The surface covered by this nanobody is a largely helical patch, with adjoining loops, on a DNA repair and recombination domain protein from Phocaeicola vulgatus. All structures and effects on binding described here come from computational prediction, not from experiment.

Target sequence: MFPGKIKKNKEDTKKVSFRLFKEGMKVKEIAEFRELTTGTISNHLLHYVRTGDIKLQELVDQEKINYITAHLQKFSSLPQGVKEIKEKLGEYTSYDEIRFVFEAYKKHIPA

Starting nanobody: QVQLVESGGGLVQPGRSLRLSCAASGYSGSLILLAWYRQAPGKQRELVASILSLGRTFYADSVKGRFTISRDNGKNTVYLQMNSLKPEDTAVYYCNVNLTPYWGQGTQVTVSS

Predicted starting complex, target first:
């Protein structure tokens, strides 16, 4: 039932990743199936985190959410991007985990 | 296991005040980000206010200047002081901790014109 190869514009591509994710596939599995990077799949799913269609805990363990949030609050102003945050947090958390949490955090603490 | 208990709601006339409380229990980590949400019938749950453990706050535009969020770290409790209440503030109010998917039953606020 999963397509083997997807021909499409960006909108169709994101929706395919979202559907596969909601059917139970993990980010790595979707990436392998679609022959894309995990970073690409994470970017597809980020759209749906922003809309609220994917809950943050479906992508990042609560312990890591707490860790990232605790460090995010220490910036005097919102970081410009994930690279700045990653440099502060080091290897415990991945770029993708930070990206997902930062998106949710910004909804609660803009500016 | 996290348990959230909201209280302090009621039926009030426009222009009056209410103070909501939320007690968080069963949470073993630090309470870093505390928030109040509300949900009116037929509408989606929306953010009202949030507060970080270091003290920074945020308010939805619709409540800015009227509502004040605060926290008591010693009691794992978050509060929402709601002044100058309007009929459009009518909703069930929920608290949230650390972006968790856990929600209590909420507390009903009804502002009757």
């Amino acid at each position: 039932m999963f397509p083997g190869k997807i021909k499409k514009n960006k909108e169709d591509t994101k929706k395919v990743s979202f559907r596969l994710f909601k059917e139970g596939m993990k980010v790595k599995e979707i990436a392998e199936f679609r022959e894309l990077t995990t970073g690409t799949i994470s970017n597809h799913l980020l759209h749906y985190v922003r809309t609220g269609d994917i809950k943050l805990q479906e992508l990042v363990d609560q312990e890591k959410i707490n860790y990232i949030t605790a460090h995010l609050q220490k910036f005097s102003s919102l970081p410009q991007g994930v690279k700045e945050i990653k440099e502060k947090l080091g290897e415990y958390t991945s770029y993708d985990e930070i990206r997902f949490v930062f998106e949710a955090y910004k909804k609660h603490i803009p500016a | 296991q996290v348990q959230l208990v909201e209280s302090g709601g009621g039926l009030v006339q426009p222009g009056r005040s209410l103070r909501l409380s939320c007690a968080a229990s069963g949470y073993s980590g630090s309470l870093i980000l505390l928030a109040w949400y509300r949900q009116a019938p037929g509408k989606q749950r929306e953010l009202v206010a949030s507060i970080l453990s270091l003290g920074r706050t945020f308010y939805a535009d619709s409540v800015k200047g009227r509502f004040t969020i605060s926290r008591d770290n010693g009691k794992n409790t978050v509060y929402l002081q709601m002044n100058s209440l309007k009929p459009e503030d009518t909703a069930v109010y929920y608290c949230n901790v650390n972006l968790t998917p856990y929600w209590g039953q909420g507390t009903q606020v009804t502002v009757s014109s």

Residues are numbered sequentially along each chain, not by an antibody scheme. The nanobody's CDR1 meets target Asn66, Thr69, Ala70 and His108, and CDR2 spans Gln73 to Ser76 and Tyr105 to Pro110. CDR3 reaches from Leu56 to Asn66, and both it and the framework also touch His108. The starting nanobody is the current lead until a design improves on it.

## Design 1: L54R

Binder Leu54, in CDR2, rests against target Gln73 and Lys74 and hydrogen-bonds to Gln73 through its backbone. With L54R, predicted binding is much weaker. No reliable pose emerges, perhaps because arginine brings a long, positive side chain up to Lys74.

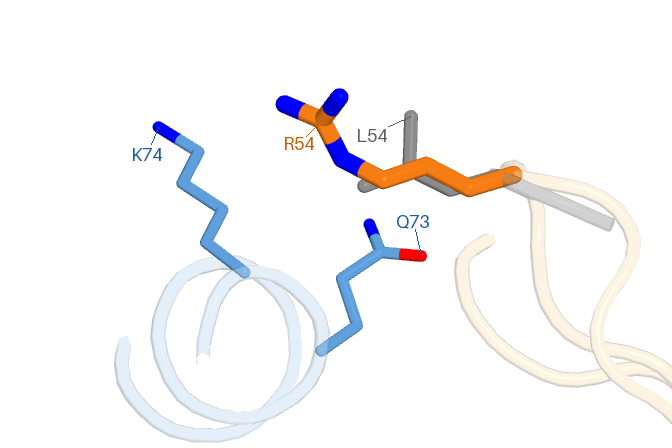
L54R overlaid on the earlier pose beside Gln73 and Lys74, with the old side chain gray, the new one orange and target residues blue. These views use one predicted model apiece and draw its polar contacts as dashes; only those that persist from model to model count as bonds in the text.

## Design 2: L33S

In CDR1, Leu33 lies against target His108. The replacement L33S is expected to hurt greatly. The complex cannot be modelled with confidence; serine is probably too small and polar to cover the histidine ring.

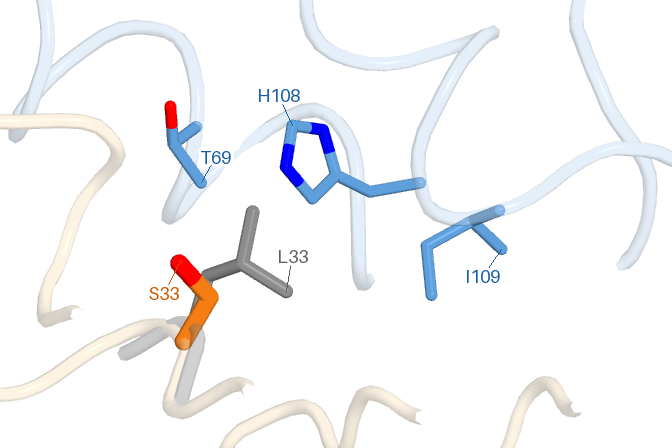
L33S overlaid on the earlier pose near Thr69, His108 and Ile109.

## Design 3: L54N

L54N puts a similarly sized amide in place of the leucine touching target Gln73 and Lys74. It is predicted to diminish binding. Asn54 hydrogen-bonds to the Gln73 backbone, but the packing disappears, as does binder Arg56's bond to target Ser76. Nonpolar contact seems to matter more here than the new bond.

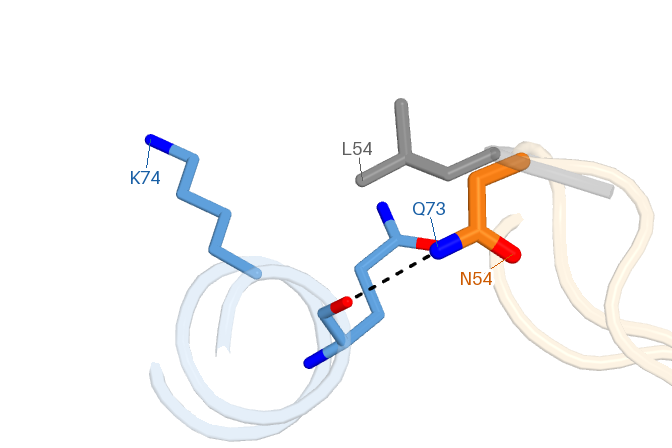
L54N beside Gln73 and Lys74.

## Design 4: L99I

Leu99 of CDR3 nestles among target Leu56, Ile65 and His108, its backbone bonded to Gln57. L99I is predicted to be neutral, and the current lead stays. Isoleucine keeps the bond and trades Leu56 for Ala104, while binder Leu47 gains contact with target Pro110. The hydrophobic pocket apparently accepts either isomer.

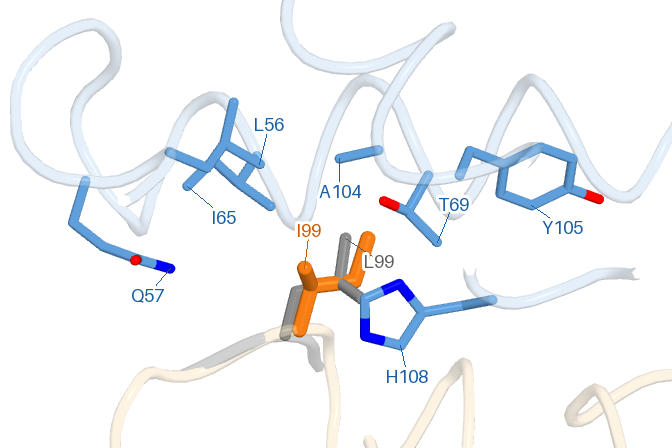
L99I among Leu56, Gln57, Ile65, Ala104 and His108.

## Design 5: L33F and N98S

L33F enlarges the leucine beside target His108, while N98S shortens a CDR3 residue that touches Asn66 and bonds through its backbone to Gln62. This design is expected to be a far weaker binder. Its placement is uncertain, and either crowding by phenylalanine or lost asparagine contact could be responsible.

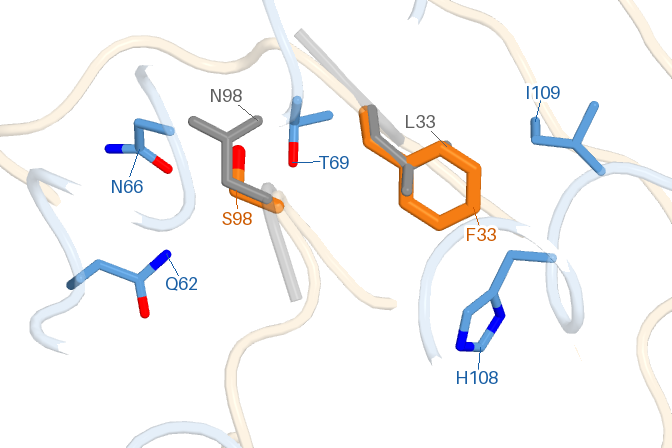
L33F and N98S with Gln62, Asn66, Thr69 and His108.

## Design 6: F58I

Phe58, in CDR2, leans on target Ile109 and Pro110. Predicted binding is weaker with F58I. Isoleucine retains both contacts and adds His108, but binder Leu52 loses Ile109, and binder Ser50 shifts its hydrogen bond from the His108 backbone to the side chain. The branched replacement may unsettle its neighbours.

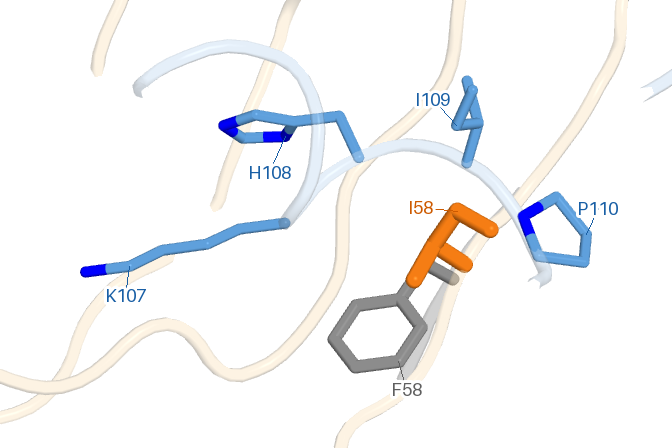
F58I near His108, Ile109 and Pro110.

## Design 7: L54G

L54G removes the side chain lying along target Gln73 and Lys74. The replacement is predicted to be highly deleterious. No dependable pose is found, which suggests that a backbone capable of bonding to Gln73 is insufficient without leucine's packing.

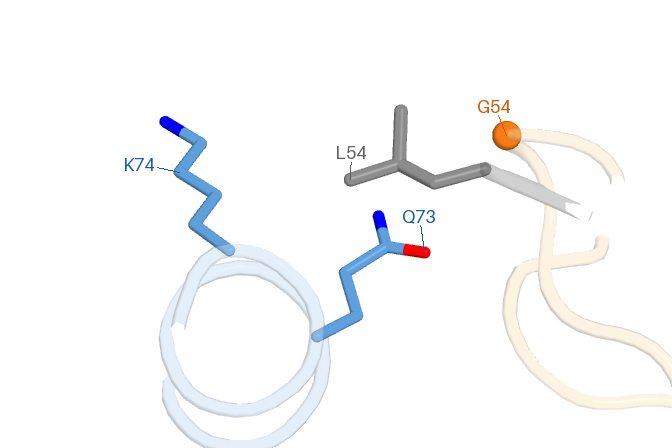
L54G beside Gln73 and Lys74.

## Design 8: L54D and N98Y

L54D places an acid at the leucine's site by target Gln73 and Lys74, and N98Y puts a ring where asparagine meets Gln62 and Asn66. Together they are expected to hurt severely. The binding mode is unresolved. Aspartate might seem a good partner for lysine, but it gives up nonpolar surface, and tyrosine's share of the loss is unknown.

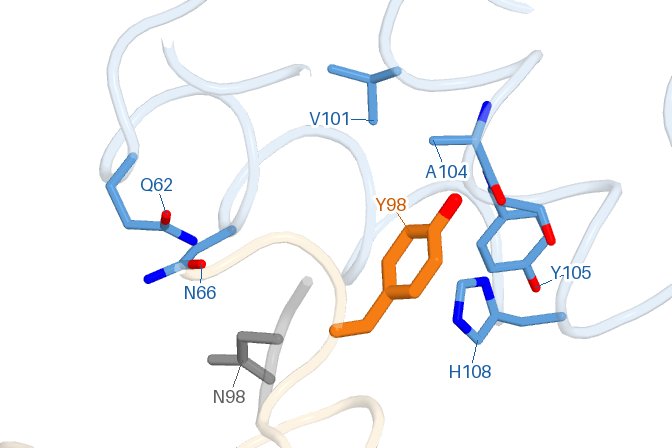
N98Y overlaid on the earlier pose near Gln62, Asn66 and Tyr105.

## Design 9: L52I and S53N

In CDR2, Leu52 contacts target Gln73, Tyr105 and Ile109, while Ser53 bonds to Gln73 through both backbone and side chain. Combining L52I with S53N is predicted to diminish binding sharply. No convincing complex results. Both changes are chemically modest, so this stretch may demand an exact fit, though neither can be blamed alone.

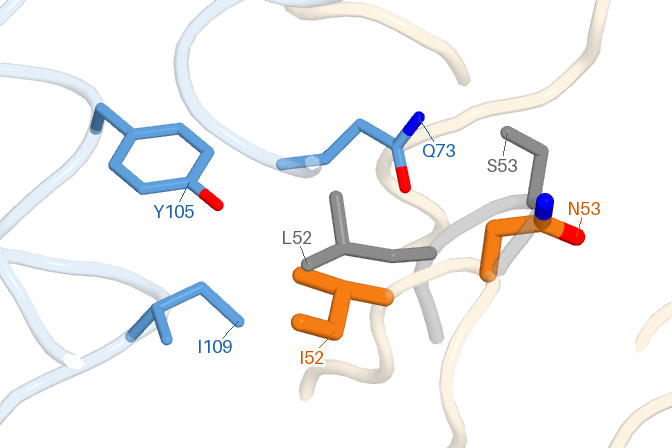
L52I and S53N with Gln73, Tyr105 and Ile109.

## Design 10: L52G and R56V

L52G strips away the side chain touching target Gln73, Tyr105 and Ile109, and R56V replaces the CDR2 arginine bonded to the Ser76 backbone. Predicted binding is far weaker. With no trustworthy pose, a cavity at position 52 and a missing arginine bond are both plausible causes.

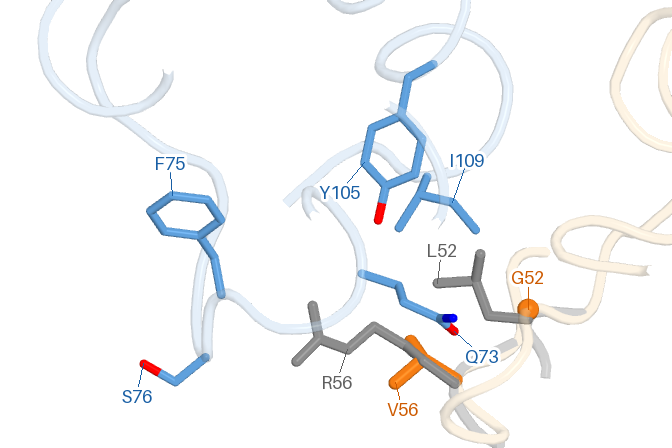
L52G and R56V overlaid on the earlier pose near Gln73, Ser76, Tyr105 and Ile109.

## Design 11: Y27V and F58N

Y27V replaces a CDR1 tyrosine that hydrogen-bonds to target Asn66, and F58N replaces the ring against Ile109 and Pro110. The pair is expected to help, and this design becomes the current lead. Val27 makes no lasting target contact, whereas Asn58 touches His108 and Pro110 and bonds to the His108 backbone. An amide may suit that exposed backbone, although the credit cannot be divided between the replacements.

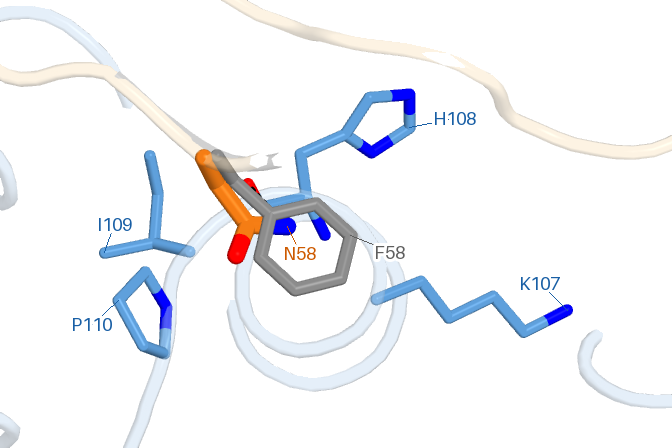
F58N near Lys107, His108, Ile109 and Pro110.

## Design 12: L52Q

L52Q makes the residue between target Gln73, Tyr105 and Ile109 polar. The design is expected to be a weaker binder than the current lead. Gln52 keeps the first two contacts and bonds to Tyr105, but loses Ile109. Binder Ser50 and Asn58 also leave the His108 backbone, bonding instead to its side chain and the Lys107 backbone, respectively. The new bonds probably fail to repay the lost hydrophobic contact.

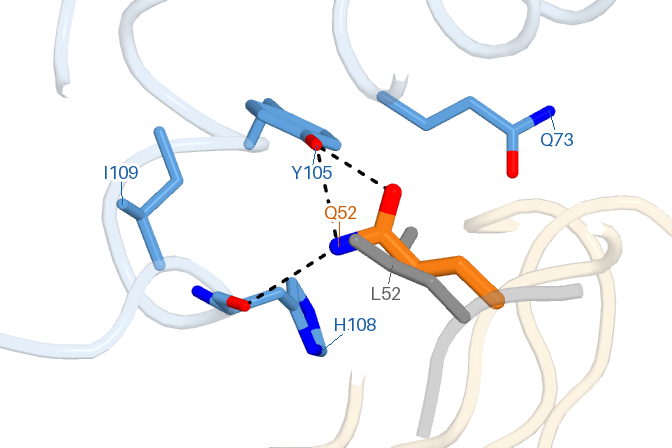
L52Q among Gln73, Tyr105, His108 and Ile109.

## Design 13: L33M

L33M substitutes a flexible, nonpolar chain for the leucine against target His108. Predicted binding is essentially unchanged, so the replacement is not kept. Met33 reaches Thr69 and Tyr105 as well as His108, while binder Leu99 loses target Leu56. Methionine seems to supply the cover that serine could not.

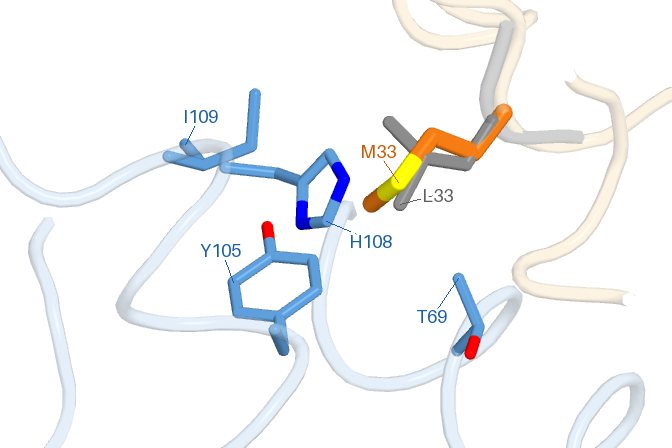
L33M with Thr69, Tyr105 and His108.

## Design 14: L54W

L54W brings a large aromatic group to the leucine's place along target Gln73 and Lys74. It is predicted to be strongly deleterious. The nanobody has no well-defined pose, suggesting that size and shape matter here as well as hydrophobicity.

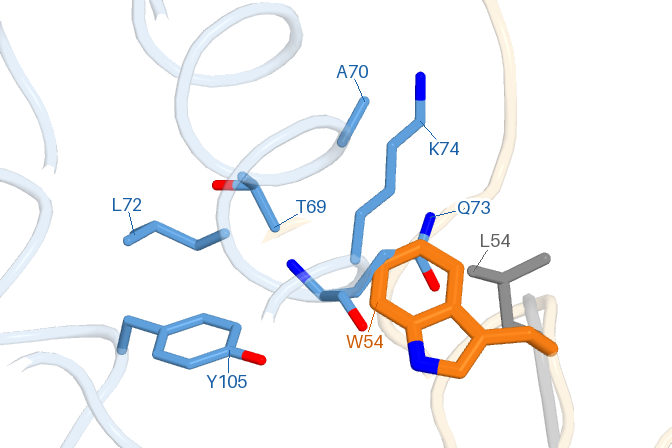
L54W overlaid on the earlier pose near Ala70, Gln73 and Lys74.

## Design 15: P101E

Pro101, in CDR3, sits against target Gln57. P101E is predicted to boost binding and joins the current lead. Glu101 preserves that contact and forms a salt bridge with target Lys55, although binder Asn58 no longer packs against His108. Complementary charge at the edge of the site is a likely reason for the gain.

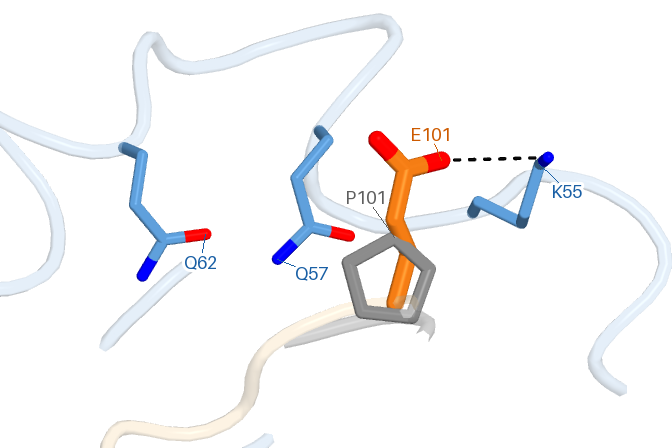
P101E near Lys55, Gln57 and Gln62.

## Design 16: T100G

Thr100 of CDR3 only grazes target Gln57 and Gln62 in the current lead. Predicted binding is stronger with T100G, which is carried forward. Glycine makes just as little contact, so local packing does not explain the result. Elsewhere, binder Arg56 bonds to the Pro110 backbone, Asn58 regains its His108 packing, and Ser50 switches its bond to that histidine's side chain. A more pliable loop may let the nanobody settle differently.

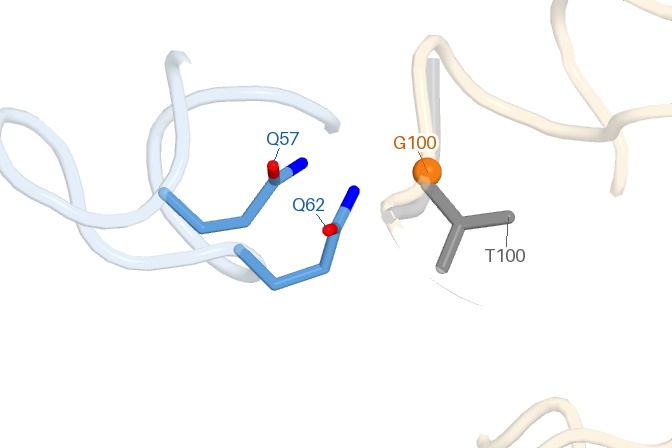
T100G beside Gln57 and Gln62.

## Design 17: L99S

Leu99 now fills the space between target Leu56, Ile65, Ala104 and His108, with its backbone bonded to Gln57. L99S is expected to hurt badly, and the current lead stands. No credible pose remains. Unlike isoleucine, serine presumably leaves the hydrophobic pocket unfilled.

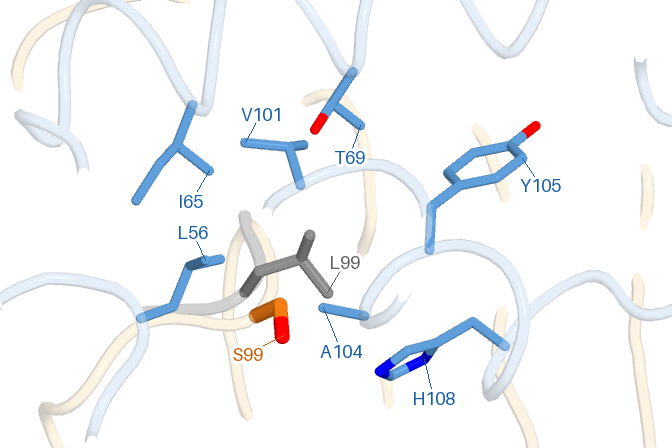
L99S overlaid on the earlier pose among Leu56, Ile65, Ala104 and His108.

## What the target wants

The best design is design 16, carrying Y27V, F58N, T100G and P101E. Its interface is confidently modelled, and its predicted binding is far stronger than that of the starting nanobody.

Final sequence: QVQLVESGGGLVQPGRSLRLSCAASGVSGSLILLAWYRQAPGKQRELVASILSLGRTNYADSVKGRFTISRDNGKNTVYLQMNSLKPEDTAVYYCNVNLGEYWGQGTQVTVSS

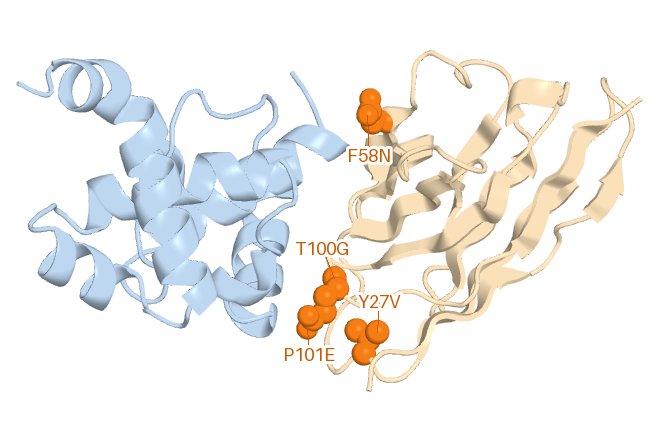
The final complex, with the target pale blue, the binder pale orange and side chains that differ from the start as orange spheres.

The predictions favor medium-sized aliphatic side chains at the core of the binder's interface: leucine at 54 against target Gln73 and Lys74, leucine at 52 against Tyr105 and Ile109, leucine or methionine at 33 against His108, and leucine or isoleucine at 99 in the pocket by Ile65. Binder Tyr37, Leu47 and Ser50 also surround His108, though they were never varied. Ser53, Arg56 and Asn98 were changed only in pairs predicted to bind far more weakly, so keeping them is the cautious choice.

Around that core, the predictions favor asparagine at 58 together with valine at 27, glycine at 100, and glutamate at 101, although the Lys55 salt bridge does not persist in the final model. They disfavor isoleucine at 58, serine at 33 or 99, glutamine at 52, and every alternative tried at 54. Above all, they argue against trading a well-fitted leucine for a polar side chain, even one that gains a hydrogen bond.